# Minibinder substitutions against a bacterial toxin-antitoxin translational repressor

The target was the cytotoxic translational repressor of a bacterial toxin-antitoxin stability system.

Target sequence: MSQGNPPYAVVLTRAAARGLSKLPKKDLERILAKAQGLEDNPRPRGVEKLTDRGERYRIRSGDYRIVYLIDDEERLVEIETIGNRRDVYRE

Starting minibinder sequence: MRLSELSRGNPTLEVKRQFWIAFHRLSPEEQERVGRELLRAAGISEERVEREIAAGRKYGLAAVLFLVMSSRPEEEERRLFERALARAREILQ

A model of the two together, with the target as the first chain:
């Protein structure tokens, strides 16, 4: 039984939020659901820690990668970028 | 190195972080009240306000608010979240 910790604050940078606003609605909705999950678990199964660059992490959502920072002391997740896994969409 | 050290001098991001911390302590009804107030302060039509609140119920209201406010000039976004933060803190008192 884990002790209840306050959830992490998940904040979108302006750049990340503006990038998300340009995505197809289906992709946006999926990414938002994933980001919401980071409030309770900032290191979900499948997360990749990006080495030697602070507390940066990457998770996938469909064809997109979400790059974010974690500050455990302040319990903050800052979503920095959302990018397509490849430069072109799969069809 | 802490995120606060990396983001020094980014007052908009800091206000949004403080807003989220206060906001999540509100009840769902209080969150929607603050969310509506913020959207209205940004000049968003009542019809769109209700659509955004409904989206917030499904995808997380704070994230929806971050998305919507990102279309404003950065200083305006910061000011709007400062208002929303103050409102959330008032309710928590």
């Amino acid at each position: 039984m884990s002790q209840g910790n306050p959830p992490y604050a998940v904040v979108l940078t302006r750049a990340a939020a503006r990038g998300l606003s340009k995505l197809p609605k289906k992709d946006l909705e999926r990414i938002l659901a994933k980001a919401q999950g980071l409030e309770d678990n900032p290191r979900p199964r499948g997360v990749e820690k990006l080495t030697d660059r602070g507390e940066r992490y990457r998770i996938r959502s469909g064809d997109y990668r979400i790059v974010y920072l974690i500050d455990d002391e302040e319990r903050l997740v800052e979503i920095e970028t959302i990018g397509n896994r490849r430069d072109v969409y799969r069809e | 190195m802490r995120l606060s050290e990396l983001s020094r001098g980014n007052p908009t991001l800091e206000v949004k972080r403080q807003f989220w911390i206060a906001f999540h302590r509100l009840s769902p009804e209080e969150q929607e009240r603050v969310g509506r107030e913020l959207l209205r302060a940004a000049g968003i039509s009542e019809e769109r306000v209700e659509r955004e609140i409904a989206a917030g119920r499904k995808y997380g209201l704070a994230a929806v608010l971050f998305l919507v406010m990102s279309s404003r000039p950065e200083e305006e976004e910061r000011r709007l979240f400062e208002r929303a933060l103050a409102r959330a803190r008032e309710i928590l008192q």

All structures were computer models, and effects on binding were predicted from their interfaces rather than measured.

1. The substitution p.Arg2Lys was predicted to be binding-neutral. Binder position 2 lay in the N-terminal loop, where neither arginine nor lysine kept a lasting contact with the target. Exchanging one positive side chain for another probably made little difference to the interface, and the starting design remained the current lead.

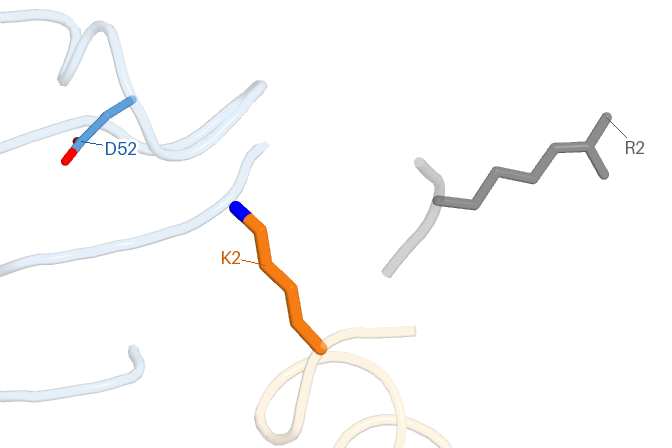
Close-up of p.Arg2Lys with the old binder overlaid on the new pose, showing the old side chain in gray, the new one in orange and target Asp52 in blue. Here and below, any dashes link polar atoms that lie close in one sampled model; some don't hold up in repeat predictions, and the text doesn't count them.

2. Between the current lead and the p.Ser70Glu design, neither was predicted to be the better binder. Ser70, in binder helix 4, lay against target Ala17 and hydrogen-bonded through its backbone to target Arg14 and Arg18. Glutamate packed against all of these and traded the backbone bond to Arg18 for a salt bridge. Its charge suited this basic patch but brought no evident net benefit, so serine stayed.

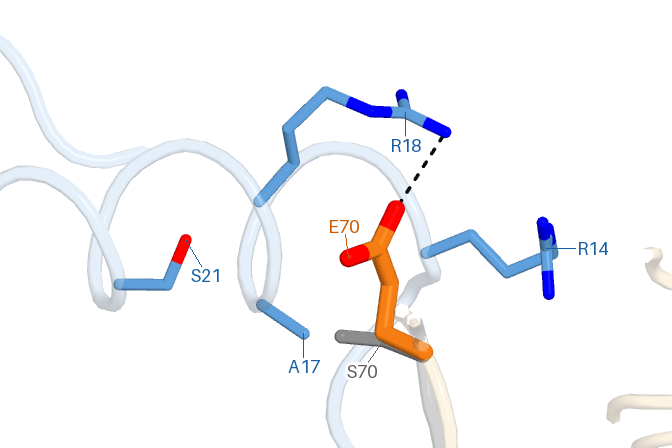
The p.Ser70Glu substitution with target Arg14, Ala17, Arg18 and Ser21.

3. When p.Leu67Arg was evaluated for its effect on binding, the prediction was strongly unfavorable. Leu67, in binder helix 4, sat in a hydrophobic patch formed by target Leu12, Ala17, Leu20 and Leu32. Arginine retained only the contact with Leu20. The lost packing and the cost of placing a charge among nonpolar side chains were the likely causes, and the substitution was dropped.

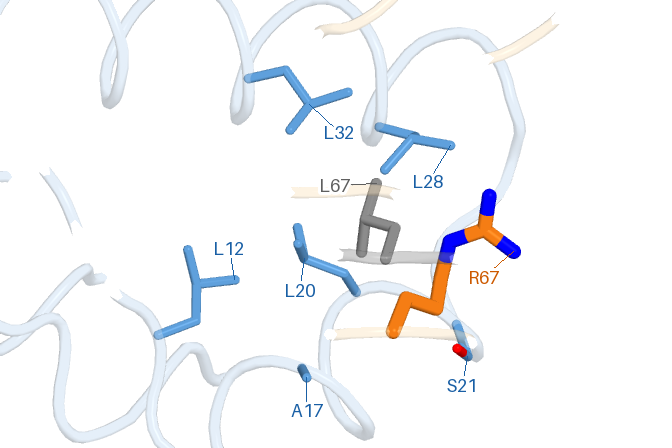
The p.Leu67Arg substitution with target Leu12, Ala17, Leu20, Ser21, Leu28 and Leu32.

4. The substitution p.Leu67Ile was a predicted gain for binding. Isoleucine preserved leucine's contacts with target Leu12, Ala17, Leu20 and Leu32 and also reached target Ser21, while binder His24 parted from target Pro7. Isoleucine is similarly hydrophobic but branches closer to the backbone, a shape that may have fitted this patch better. This design became the current lead.

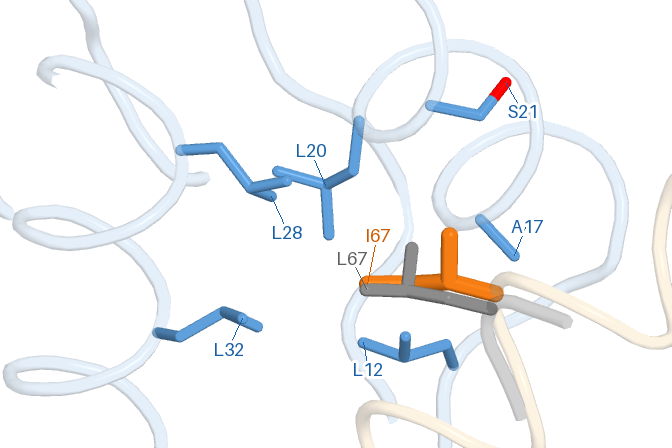
The p.Leu67Ile substitution with target Leu12, Ala17, Leu20, Ser21, Leu28 and Leu32.

5. Of the current lead and the p.Arg17Met design, neither had the edge in modelled binding. Arg17, in binder helix 1, rested on target Leu76 and formed a salt bridge with target Glu74. Uncharged methionine kept only the packing. Binder Arg8 took over the bridge to target Glu74 and binder Ser7 hydrogen-bonded to target Glu78, which may have compensated. Arginine was retained.

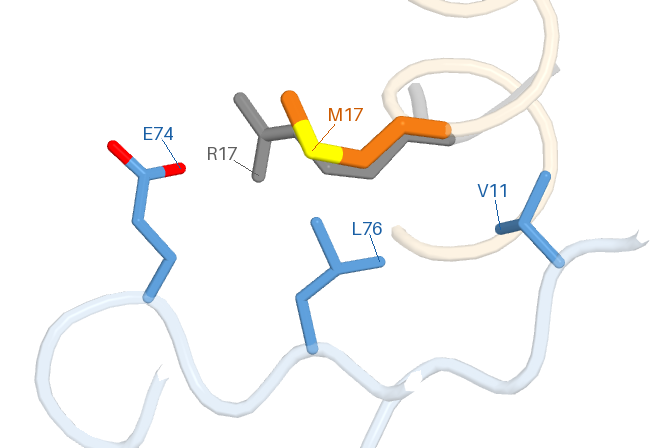
The p.Arg17Met substitution with target Val11, Glu74 and Leu76.

6. The computed effect of p.Lys16Ser on binding was strongly unfavorable. Lys16, in binder helix 1, lay along target Val11 and hydrogen-bonded to the backbone of target Leu12, whereas the much shorter serine only grazed Val11. Binder Trp20 also lost target Tyr8 and Ala9, and binder Arg17 switched its salt bridge from target Glu74 to Glu78. Binder Met1 and Leu6 picked up target Gly54 and Leu69, respectively. The penalty may have reflected this wider rearrangement as much as the local loss, and lysine stayed.

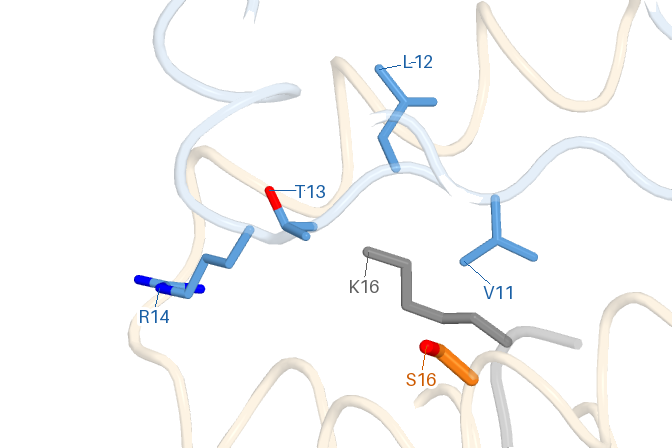
The p.Lys16Ser substitution with target Val11, Leu12, Thr13 and Arg14.

7. The substitution p.Lys16Arg was a large loss for predicted binding. Arginine kept the positive charge and the hydrogen bond to the target Leu12 backbone, but no longer packed against target Val11. Its broad guanidinium group may have fitted poorly beside the target strand, although the contacts did not fully explain so large a drop. The current lead was unchanged.

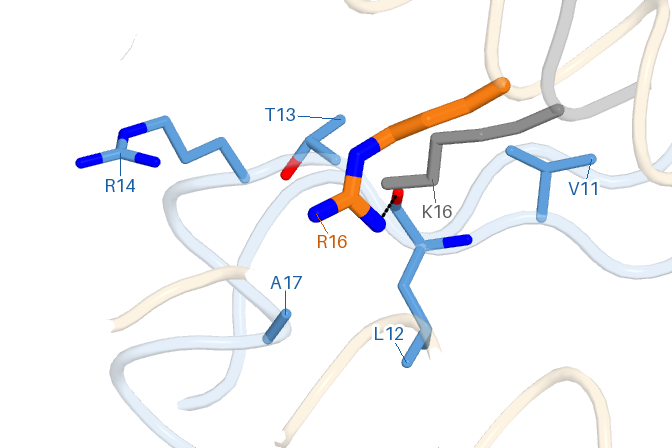
The p.Lys16Arg substitution with target Val11, Leu12, Thr13, Arg14 and Ala17.

8. Between the current lead and the p.Ala55Phe design, the better predicted binder was the new design. Ala55, in binder helix 3, had made no persistent contact. Phenylalanine reached Lys25, Leu28, Glu29 and Leu32 on a target helix, while binder Ile67 gave up target Leu32. The ring probably helped by covering the leucines and the nonpolar stems of their charged neighbors. This design, carrying p.Ala55Phe/p.Leu67Ile, became the current lead.

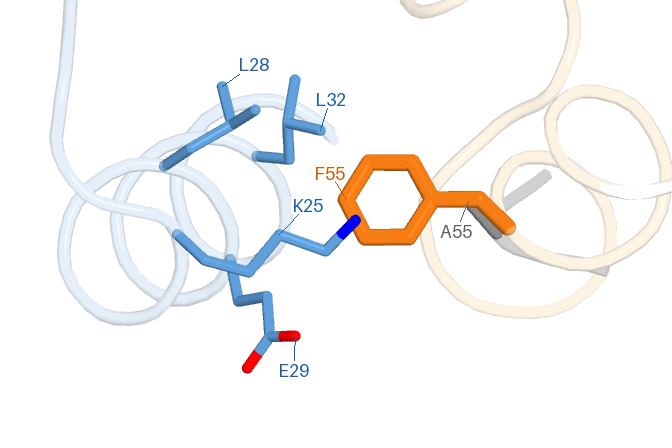
The p.Ala55Phe substitution with target Lys25, Leu28, Glu29 and Leu32.

9. For p.Ser4Gly, the predicted effect on binding was neutral. Neither serine nor glycine at this position in the binder's N-terminal loop engaged the target consistently. Binder Trp20 gained a contact with target Pro7, but neither that nor the backbone freedom of glycine appeared to matter. The substitution was not carried forward.

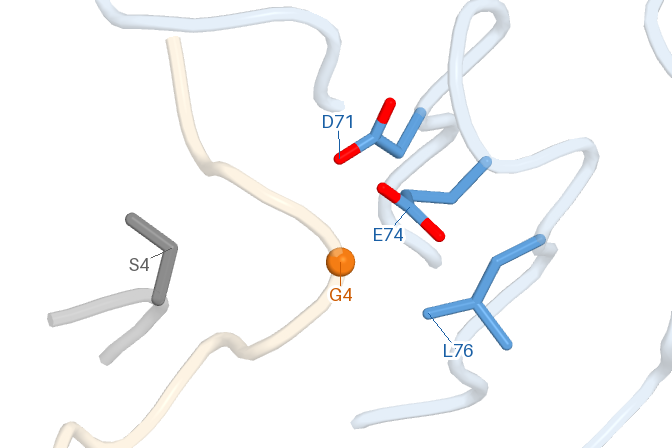
The p.Ser4Gly substitution with target Asp71, Glu74 and Leu76, the old binder overlaid on the new pose.

10. The substitution p.Trp20Ala was a gain for modelled binding. Trp20, in binder helix 1, had touched target Tyr8, Ala9, Val11 and Glu39 and hydrogen-bonded to the target Val10 backbone. Alanine touched only Val11. Meanwhile, binder Met1 and Leu3 settled against target Leu69, binder Arg2 formed a salt bridge with target Glu73, and binder Arg17 lost its bridge to target Glu74. Removing the bulky indole may have let the binder seat better on the target's strands. The design became the current lead, with the earlier accepted substitutions retained.

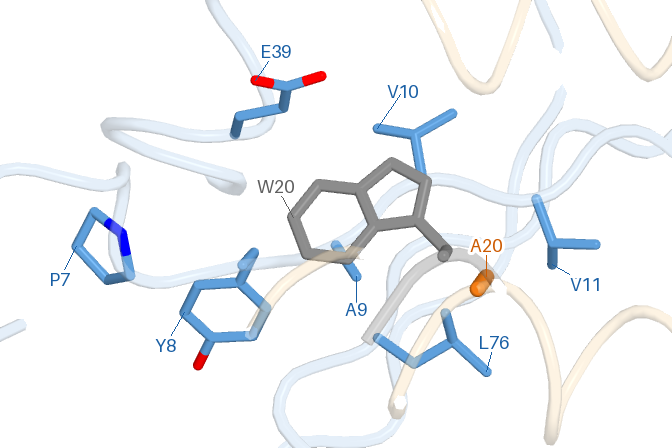
The p.Trp20Ala substitution with target Pro7, Tyr8, Ala9, Val10, Val11, Glu39 and Leu76.

11. Of the current lead and the p.Ile21Asn design, neither was expected to bind better. Ile21, in binder helix 1, packed against target Glu74 and Leu76, while asparagine instead hydrogen-bonded to the target Glu74 backbone. Binder Ile67 regained target Leu32, but binder Ala20 lost target Val11 and binder Lys58 lost its backbone bond to target Gln36. These changes seemed to cancel, and isoleucine stayed.

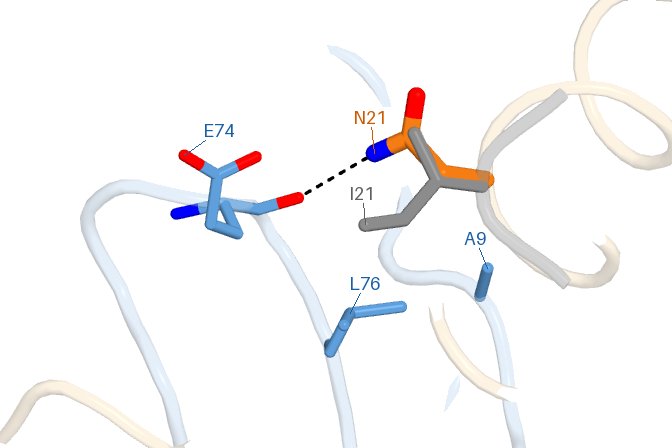
The p.Ile21Asn substitution with target Ala9, Glu74 and Leu76.

12. When p.Arg17Ile was evaluated, the binding prediction was neutral. Binder Arg17 now bridged to target Glu78 and rested on target Leu76. Isoleucine gave up the bridge, kept Leu76 and added target Val11. Binder His24 and Ile67 gained target Asn5 and Leu32, respectively, while the binder's N-terminal loop lost some contacts with target Leu69, Asp71 and Glu73. As with methionine, nonpolar packing seemed an adequate replacement for the charge. The current lead was kept.

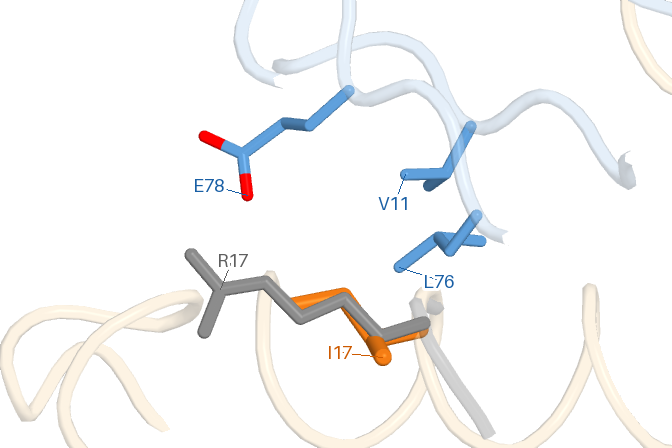
The p.Arg17Ile substitution with target Val11, Leu76 and Glu78.

13. The substitution p.Tyr59Gln was computed to be binding-neutral. Tyr59, in binder helix 3, leaned on target Glu29 and Leu32, and glutamine did the same, although neighboring binder Lys58 lost its backbone bond to target Gln36. An aromatic ring therefore appeared unnecessary for covering this part of the target helix. Tyrosine remained in the current lead.

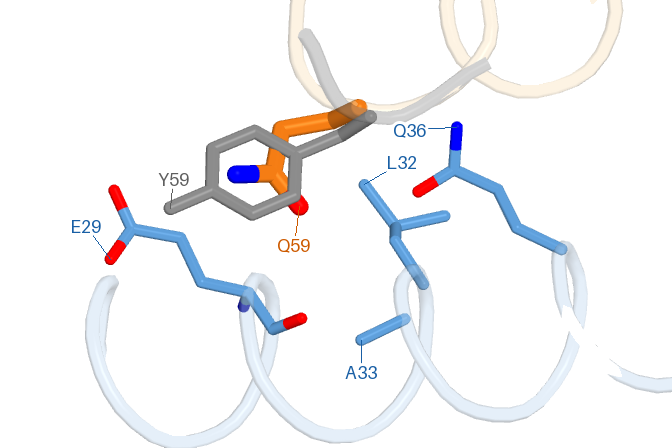
The p.Tyr59Gln substitution with target Glu29, Leu32, Ala33 and Gln36.

14. Between the current lead and the p.Ser70Ala design, the binding prediction favored neither. Like serine, alanine lay against target Ala17 and hydrogen-bonded to target Arg14 and Arg18. Those bonds used the binder's backbone, which probably explained why this position tolerated both alanine and glutamate. The substitution was not adopted.

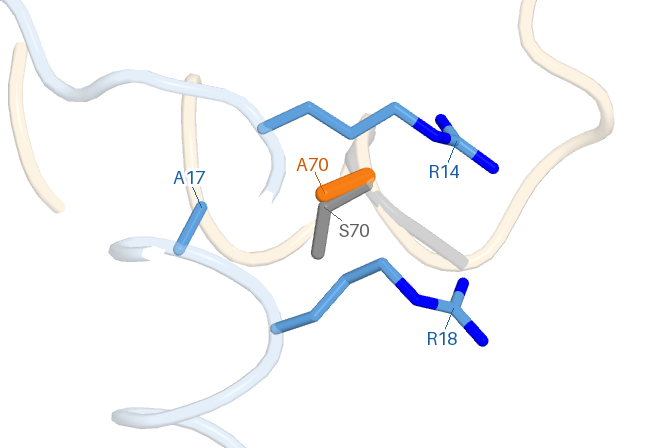
The p.Ser70Ala substitution with target Arg14, Ala17 and Arg18.

15. The modelled effect of p.Tyr59Trp on binding was neutral. Tryptophan kept tyrosine's contacts with target Glu29 and Leu32 and extended to target Ala33. Together with the glutamine design, this suggested that binder position 59 had room for varied side chains but gained little from extra surface. The current lead stood.

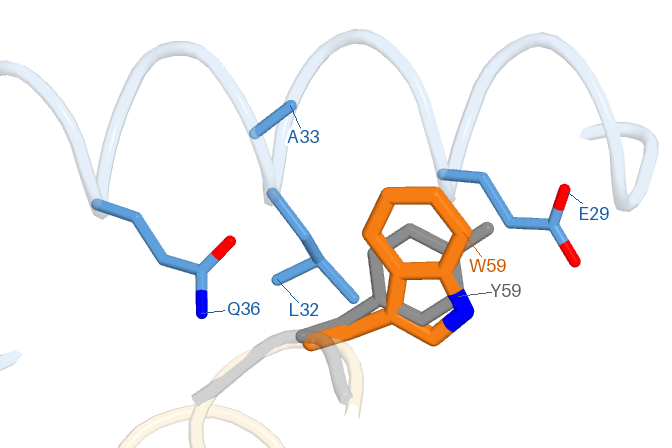
The p.Tyr59Trp substitution with target Glu29, Leu32, Ala33 and Gln36.

16. The substitution p.Lys16Gln was predicted to be binding-neutral. Glutamine lost lysine's hydrogen bond to the target Leu12 backbone and only brushed target Val11, Leu12 and Arg14. Binder His24 gained target Asn5, and binder Ile67 regained target Leu32. Neither the charge nor the hydrogen bond thus seemed essential here. The contacts did not explain why glutamine fared so differently from serine and arginine, though those had been tried on an earlier lead. Lysine was retained.

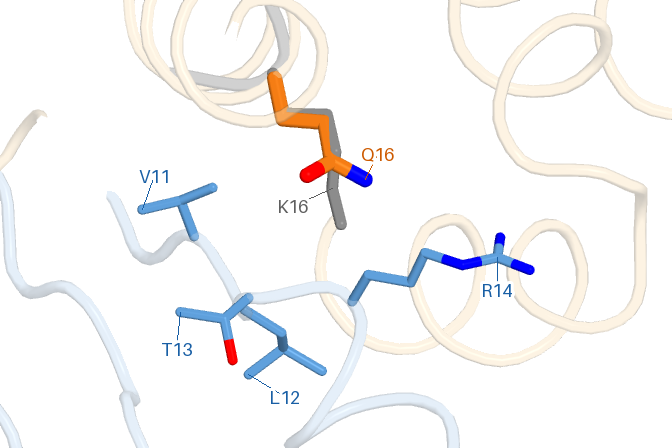
The p.Lys16Gln substitution with target Val11, Leu12, Thr13 and Arg14.

The best overall was design 10, carrying p.Trp20Ala/p.Ala55Phe/p.Leu67Ile. It was predicted to bind far better than the starting design, and its interface was modelled with confidence.

Final sequence: MRLSELSRGNPTLEVKRQFAIAFHRLSPEEQERVGRELLRAAGISEERVEREIAFGRKYGLAAVLFIVMSSRPEEEERRLFERALARAREILQ

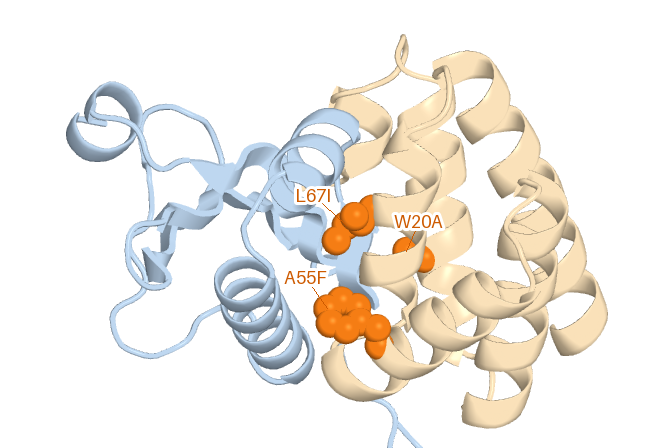
The whole final complex, with the target in pale blue, the binder in pale orange and the side chains of p.Trp20Ala/p.Ala55Phe/p.Leu67Ile as orange spheres.

The predictions favored hydrophobic coverage of the target's helices. Binder position 67 did best with isoleucine against target Leu12, Ala17, Leu20 and Ser21, beside binder Phe66 on target Val11 and Leu12. Binder position 55 benefited from an aromatic ring that reached target Leu28, Glu29 and Leu32, whereas position 59 accepted tyrosine, glutamine or tryptophan. Target Arg14 was held by the backbones of binder Ser70 and Arg72, by packing from binder Glu74 and by a salt bridge from binder Glu77. Of these, only position 70 was varied, and its side chain mattered little.

Along the target's strands, the predictions preferred a small residue at binder position 20 and allowed lysine or glutamine at position 16. Binder position 17 accepted charged or nonpolar side chains that reached target Leu76, and position 21 took isoleucine or asparagine. The choices to avoid in the binder were arginine in the hydrophobic patch at position 67, serine or arginine at position 16, and bulky tryptophan at position 20, despite its extensive contacts.